The target was an ADP-ribosylglycohydrolase family protein from Bacillales.

Target sequence: MLYTEPDFIKRVGVIKAYTEITHAHPRAIVGSIICIELLLGLYHDHSLQKSLQDIYQAFQENYRENHPYIREIVHFERIFSDDFFNIERSEILSGGYVVHTLEAAIWSFGNSSTFRDAIIKSVNLGADTDTVASITGSLAGMYFKMDEIPEGWLNQIAVKEEVDIIINAFDQCCSDIAVKNA

Starting minibinder sequence: SSREERIEKIADIAAEVFEEARERLPDNPFALIEAAGGIGSIMAPAASPDDDDEVDFDEVRREMREILERL

This is the structural model for those sequences.
């Protein structure tokens, strides 16, 4: 029950355990944390910018300077920049590298006002578009969810479903990380 | 262009199926997220620039609706 767990470190522990089943590299784990924490922020009706701010702050508050996650989140720094959503489409890479895939999905969703618009933008980036479109669809789907969710039903949602969506999206990207870091 | 027209038609289908998912799954946001991601992953290959211009829109709709049947 990630959406009701208030402790960031406990949530990360669950995300890490599920990500490590298929992808052990810290960059893949940090990418999964960013994606799932972003979905959770949107679930709680936070704006995209507030959700991104909260994620970055949580990393800074919970990890020391030389922790692997602090070193890996630097690779994602563009998405935490105030100017990220003003970057031209031509500067958004959408290949199989996990950082680029996540940047492309967040950029496409953040520049859109409807689910339809978000999906169109994601497929028009051109490269590994099924992965980008899947993540974009998940973010946009969460943002345009039901008006209110009945209390109690959310306690039943399995952590596996939340993590499987993100891990399936990152599968190709994690293979590319292994090549780059070798 | 014909690619832009193809994408617009597929996006209309995607939006229709997403709205249907919202109506059928009002109490489970993660099932909705799974459906929305699946719709995106189906749309991307159908919008591929390497494809010929012929797209079976009825088949695209059926594939997207199959996601709803799994929920």
């Amino acid at each position: 029950m990630l959406y009701t767990e208030p402790d960031f470190i406990k949530r990360v522990g669950v995300i890490k355990a599920y990500t490590e089943i298929t992808h052990a590299h810290p960059r893949a784990i940090v990418g999964s944390i960013i994606c799932i924490e972003l979905l959770l922020g949107l679930y709680h009706d936070h704006s995209l910018q507030k959700s991104l701010q909260d994620i970055y702050q949580a990393f800074q508050e919970n990890y020391r300077e030389n922790h692997p996650y602090i070193r890996e989140i630097v690779h994602f720094e563009r998405i935490f920049s105030d100017d990220f959503f003003n970057i031209e489409r031509s500067e958004i890479l959408s290949g199989g590298y996990v950082v680029h895939t996540l940047e492309a999905a967040i950029w496409s969703f953040g520049n859109s006002s409807t689910f339809r618009d978000a999906i169109i933008k994601s497929v028009n980036l051109g490269a590994d578009t099924d992965t980008v479109a899947s993540i974009t669809g998940s973010l946009a789907g969460m943002y345009f969810k039901m008006d209110e969710i009945p209390e109690g039903w959310l306690n039943q949602i399995a952590v596996k479903e939340e993590v499987d969506i993100i891990i399936n999206a990152f599968d190709q990207c994690c293979s590319d990380i292994a090549v780059k870091n070798a | 262009s014909s690619r832009e027209e193809r994408i617009e038609k597929i996006a209309d289908i995607a939006a229709e199926v997403f709205e249907e998912a919202r109506e059928r799954l009002p109490d489970n946001p993660f099932a909705l997220i799974e459906a929305a991601g699946g719709i995106g992953s189906i749309m991307a290959p159908a919008a591929s620039p390497d494809d010929d211009d012929e797209v079976d829109f009825d088949e695209v709709r059926r594939e997207m609706r199959e996601i709803l049947e799994r929920l």

All structures and changes in binding described here were predicted by computation, and none was measured.

## Mutant 1: positions 26 and 33

Two replacements in the binder, P to L at position 26 and I to A at position 33, made predicted binding much stronger. In the second helix, A33 kept the isoleucine's contacts with target S138 and M142 and added a backbone hydrogen bond to S138. Binder P29 and F30 also gained contacts with target M142 and L40, respectively, suggesting that a smaller side chain let the helix settle closer. Loop position 26 lost its contact with target M146. Their effects were not separated, and both replacements were carried forward.

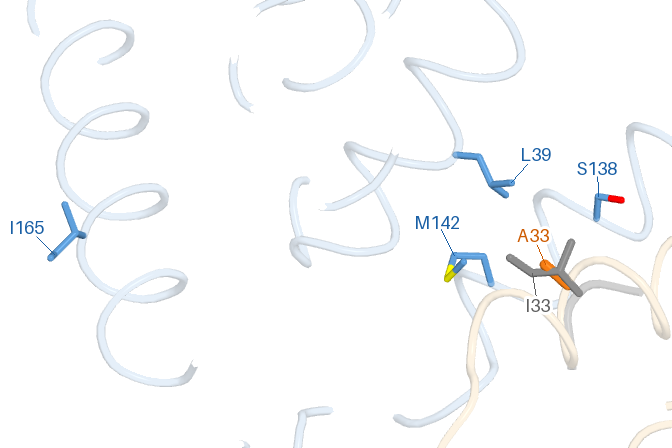
I to A at position 33, with the old side chain gray, the new one orange, and target L39, S138, M142 and I165 blue. These views use one predicted model apiece and draw its polar contacts as dashes; the text goes by what most predictions agree on, which may be fewer bonds.

## Mutant 2: positions 33 and 49

With A to I at position 33 and P to R at position 49, the mutant ranked far lower than the best design so far. The hydrogen bond to target S138 disappeared, as did the contacts binder P29 and F30 had just gained. Loop position 49 had no lasting contact in either form, which pointed to the isoleucine's bulk as the likelier cause.

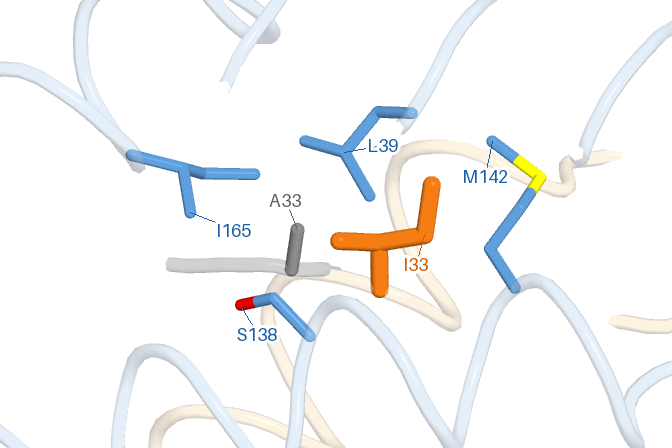
A to I at position 33, beside target S138 and M142.

## Mutant 3: positions 22 and 47

Combining R to Y at position 22 with A to E at position 47 was expected to reduce affinity sharply. In the first helix, Y22 still lay against target K145 but lacked the arginine's hydrogen bond to its backbone. E47 kept the contact with target V123, placing a charge against a hydrophobic side chain. Either change could have been costly.

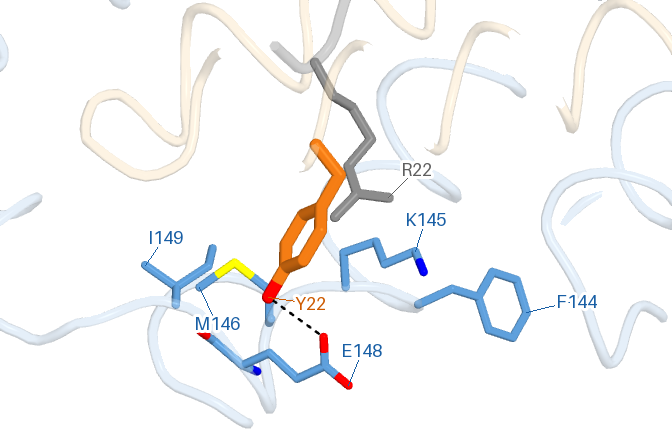
R to Y at position 22, near target F144, K145 and M146.

## Mutant 4: positions 11 and 36

A to P at position 11 and A to V at position 36 came out far behind in the prediction, with no reliable bound arrangement. Binder A11 had rested on target R116 and I120, and A36 on target F115. Proline may have disrupted the first helix, or branched valine may have crowded the second against the target.

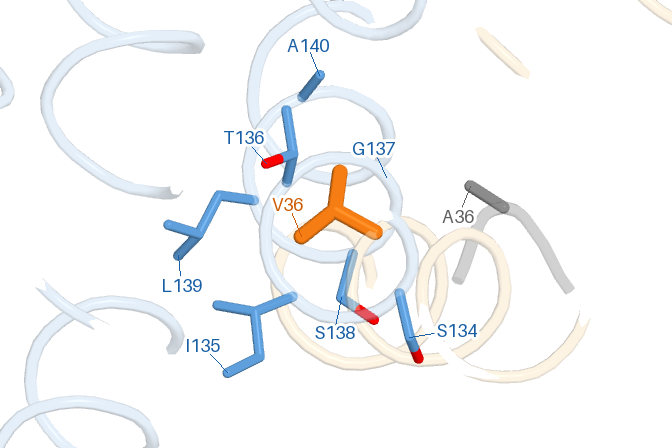
A to V at position 36, superimposed on the earlier pose near target G137 and S138.

## Mutant 5: positions 3 and 44

Predicted binding was weaker after R to F at position 3 and A to F at position 44. Binder F3 only grazed target N124, to which the arginine had hydrogen bonded. F44 kept the alanine's contact with target D130 and also reached V123, A127 and D128. The added surface may not have repaid the lost bond, or the ring may have suited its acidic neighbours poorly.

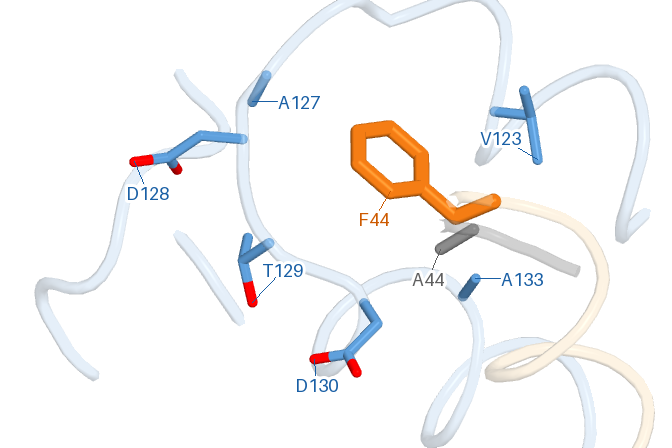
A to F at position 44, among target V123, A127, D128 and D130.

## Mutant 6: positions 33 and 36

The mutant carrying A to F at position 33 and A to L at position 36 was far inferior by the score and could not be placed on the target with confidence. Binder A33 had sat against target S138 and M142, and A36 against F115. Enlarging both on one helical face probably prevented a close approach.

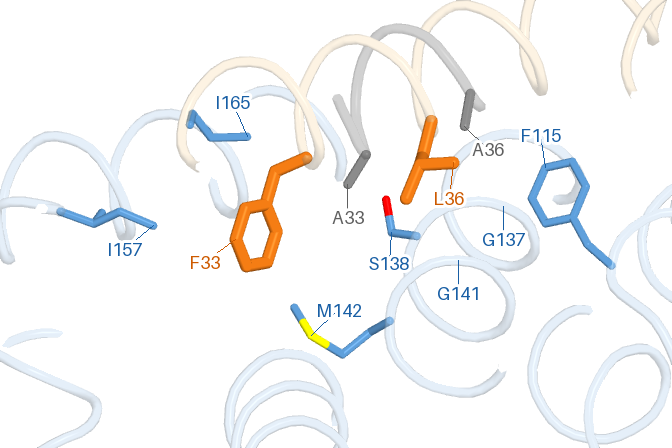
A to F at position 33 and A to L at position 36, with target F115, S138 and M142.

## Mutant 7: positions 43 and 49

Together, M to V at position 43 and P to L at position 49 were expected to enhance affinity. Binder M43, in the second helix, had touched target I119 and V123, whereas valine reached only I119. Position 49 again made no persistent contact. The contacts did not explain the gain, but both replacements entered the best design so far.

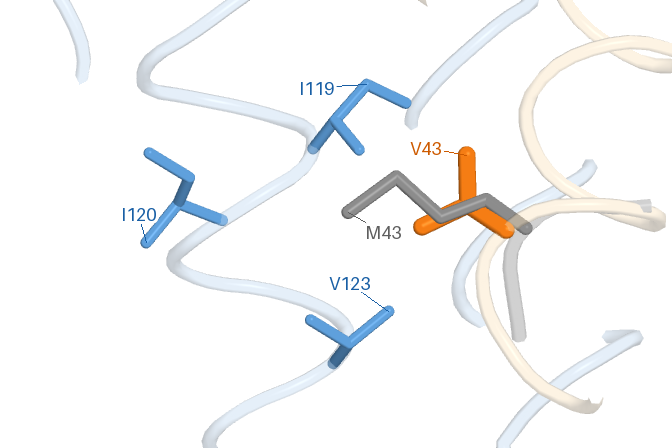
M to V at position 43, facing target I119, I120 and V123.

## Mutant 8: positions 7 and 41

I to V at position 7 and S to A at position 41 left predicted binding about the same. The shorter V7 retained target I120 but lost V123, while A41, like the serine, only brushed target D130, A133 and S134. Binder R3 gained a hydrogen bond to the backbone of target V123, and binder P45 lost target D130. These changes may have cancelled out, and neither replacement was kept.

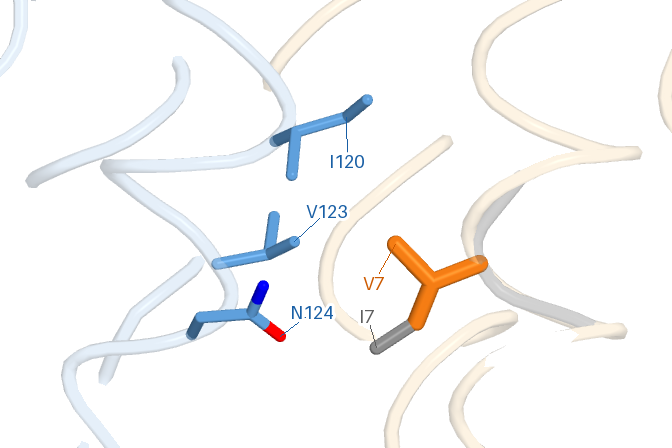
I to V at position 7, near target I120 and V123, with the old binder superimposed on the new pose.

## Mutant 9: positions 14 and 44

A to I at position 14, paired with A to K at position 44, ranked much lower and gave no dependable complex. Binder A14 had lightly touched target F115, and A44 had rested on target T129 and D130. Although lysine could in principle pair with D130, one or both sites may have lacked room for the larger residue.

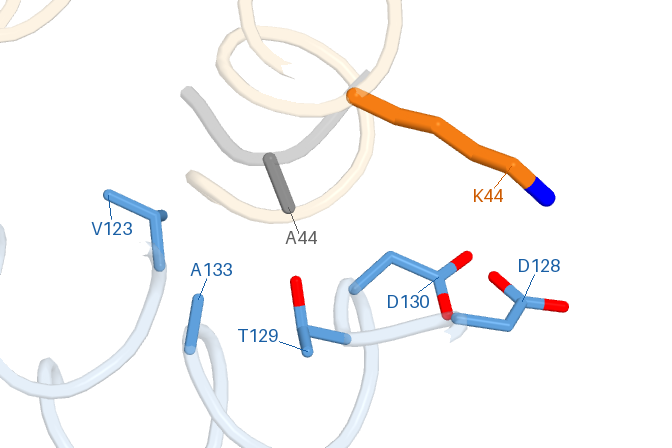
A to K at position 44, superimposed on the earlier pose beside target T129 and D130.

## Mutant 10: positions 29 and 32

After P to V at position 29 and L to N at position 32, predicted binding was much weaker and the binder's placement uncertain. Binder P29 had contacted target Y43, M142 and K145, and L32 had also lain against K145. Valine and asparagine both favor helices poorly, so the start of the second helix may have lost stability as well as packing.

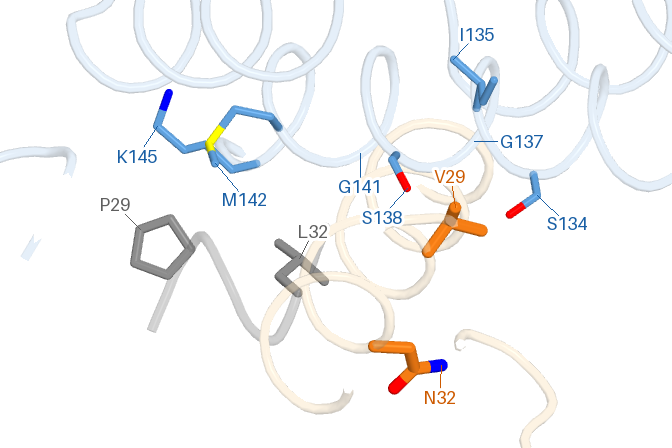
P to V at position 29 and L to N at position 32, superimposed on the earlier pose near target M142 and K145.

## Mutant 11: positions 18 and 37

F to Y at position 18 and G to W at position 37 came out about level with the best design so far. Y18 preserved the ring's contacts with target F115, G141 and F144 and added hydrogen bonds to the backbones of the latter two. W37 kept the backbone hydrogen bond to target S134 and spread over a patch including I135, I165 and I166. Binder A33, however, lost its bond to target S138, perhaps offsetting these additions. The pair was not retained.

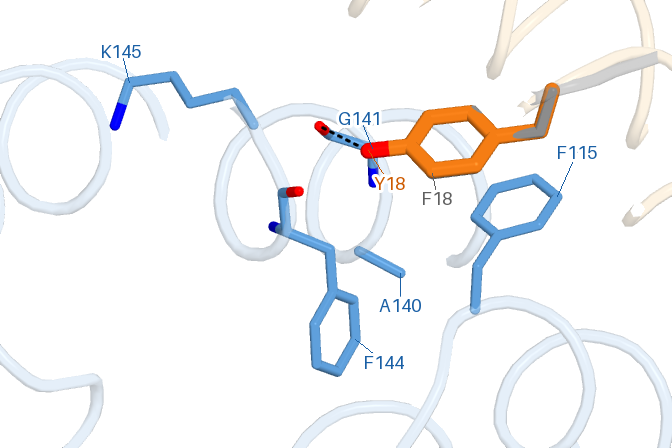
F to Y at position 18, against target F115, G141 and F144, with the old binder overlaid on the new pose.

## Mutant 12: positions 23 and 36

The replacements E to D at position 23 and A to L at position 36 were expected to reduce affinity greatly. Position 23 had no stable contact before or after. L36 reached target G141 as well as F115, but the binder lost the E8 salt bridge to target R116, the R22 hydrogen bond to the backbone of target F144, and the P29 contact with target M142. The leucine plausibly acted as a wedge that shifted the binder.

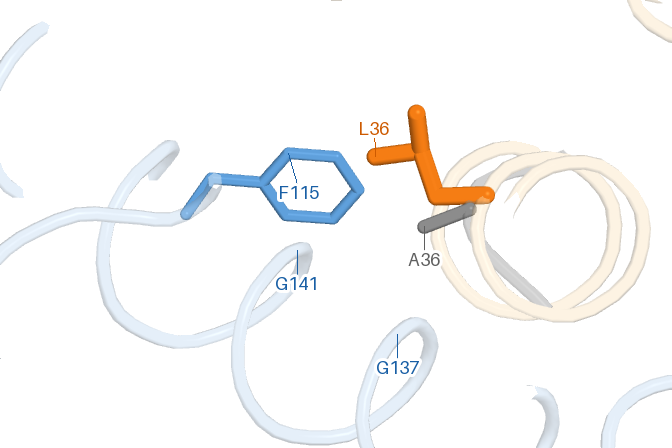
A to L at position 36, near target F115, G137 and G141, with the old binder overlaid on the new pose.

## Mutant 13: positions 10 and 26

With I to L at position 10 and L to R at position 26, the mutant was superior by the score and became the best design so far. Neither position engaged the target consistently before or after, so the contacts offered no explanation. Leucine's preference for helices or arginine's suitability for an exposed loop may have helped the binder's own fold.

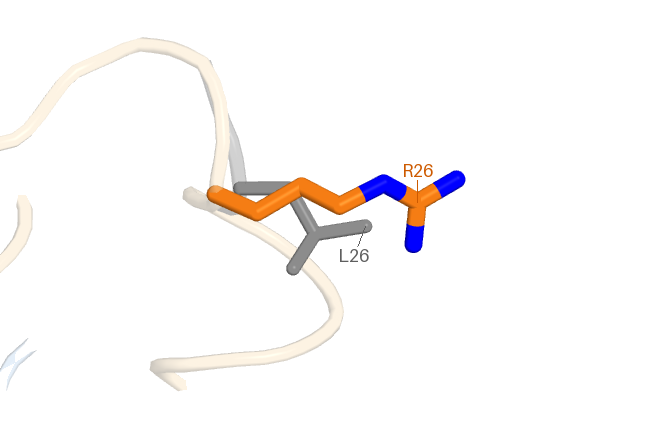
L to R at position 26, with no target residue near enough to be drawn.

## Mutant 14: positions 27 and 52

D to F at position 27 and D to S at position 52 made little difference to the ranking. Neither loop aspartate had held a contact with the target. F27 now reached target P150 and W153, and binder R22 and R26 met target M146, while S52 stayed unengaged. This extra peripheral packing brought no evident benefit, and the mutant was set aside.

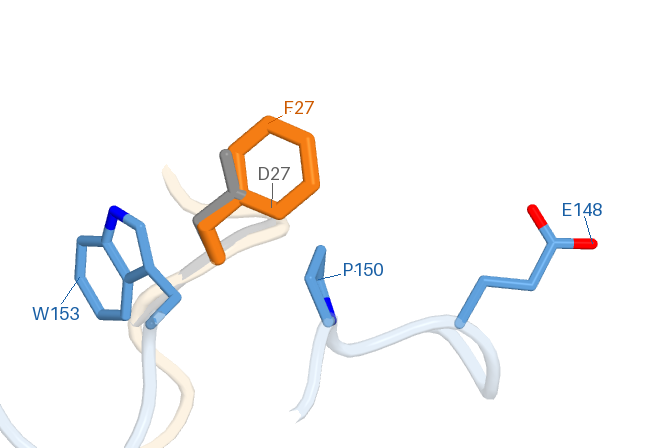
D to F at position 27, beside target P150 and W153, with the old binder superimposed on the new pose.

## Mutant 15: positions 33 and 43

A to H at position 33 and V to W at position 43 fell far behind in the prediction. H33 still touched target S138 and M142, added L39, and formed a hydrogen bond to S138 in place of the alanine's backbone bond. W43 extended from target I119 to I120 and V123. Despite the broader contact, bulk at either site may have kept the helix from seating well.

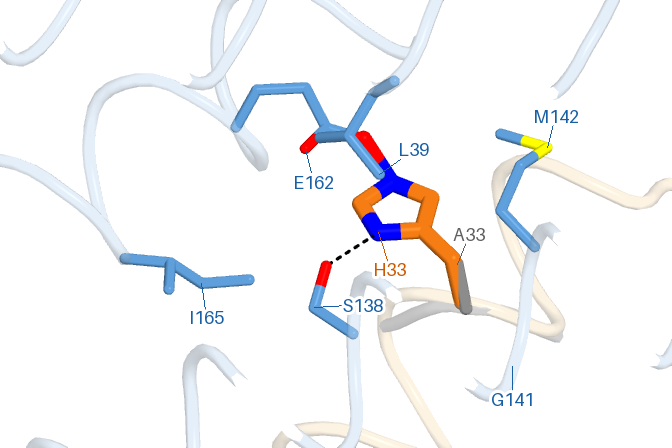
A to H at position 33, among target L39, S138 and M142, with the old binder overlaid on the new pose.

## Mutant 16: positions 4 and 67

Predicted binding was essentially unchanged by E to Q at position 4 and I to V at position 67. Unlike the glutamate, Q4 made glancing contact with target I120 and N124, while position 67 in the third helix remained outside the interface. Binder E8 lost its salt bridge to target R116 without an apparent net cost. Neither replacement was carried forward.

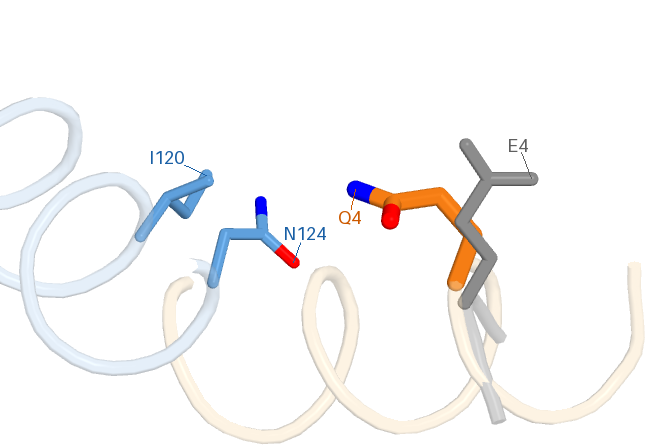
E to Q at position 4, near target I120 and N124.

## Mutant 17: positions 29 and 36

P to M at position 29 and A to T at position 36 ranked about equal to the best design so far and were not kept. M29 retained target Y43 and M142, lost K145 and gained Y3, L39 and L40. Binder F30 meanwhile lost target L40, Y43 and M142, suggesting that the neighbours competed for one patch. T36 kept target F115, added G141 and hydrogen bonded to the backbone of G137, which may have compensated for its size.

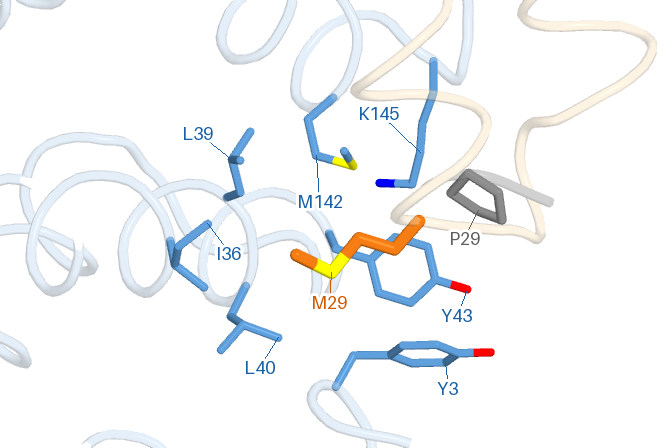
P to M at position 29, among target Y3, L39, L40, Y43 and M142.

## The resulting design and the target's preferences

The best design overall was mutant 13, which ranked far higher than the start and differed from it by L10, R26, A33, V43 and L49.

Final sequence: SSREERIEKLADIAAEVFEEARERLRDNPFALAEAAGGIGSIVAPAASLDDDDEVDFDEVRREMREILERL

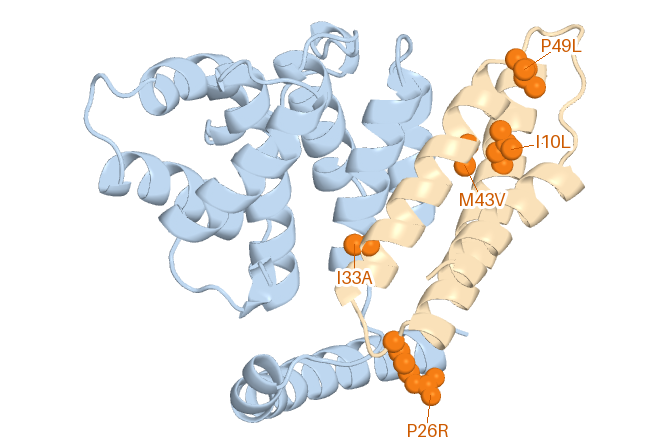
The whole final complex, with the target pale blue, the binder pale orange and the side chains that differ from the start as orange spheres.

In this confidently modelled interface, the predictions favored a second helix lying close to the target on small residues: binder A33 against target S138 and M142, A36 against F115, and A44 against T129 and D130. Backbone hydrogen bonds linked binder A33 and G37 to target S138 and S134. Hydrophobic residues completed this face, with binder P29 and F30 on the patch around target Y43 and M142, L32 on K145, I39 on F115, and a compact V43 on I119.

On the binder's first helix, the favored design placed nonpolar I7 and A11 against target I120 and an aromatic ring at position 18 against target F115, G141 and F144. Charges were complementary, with binder E8 and D12 paired to target R116, and binder R22 to target D147.

Because replacements came in pairs, preferences at single positions remained inferences. The predictions argued against large residues at binder positions 33 and 44, valine or leucine at 36, tryptophan at 43, and proline within the first helix. Tryptophan at 37 and threonine at 36 were tolerated in their pairings, but added contact did not by itself raise the ranking. Above all, the predictions favored side chains small enough to let the second helix sit closely against the target.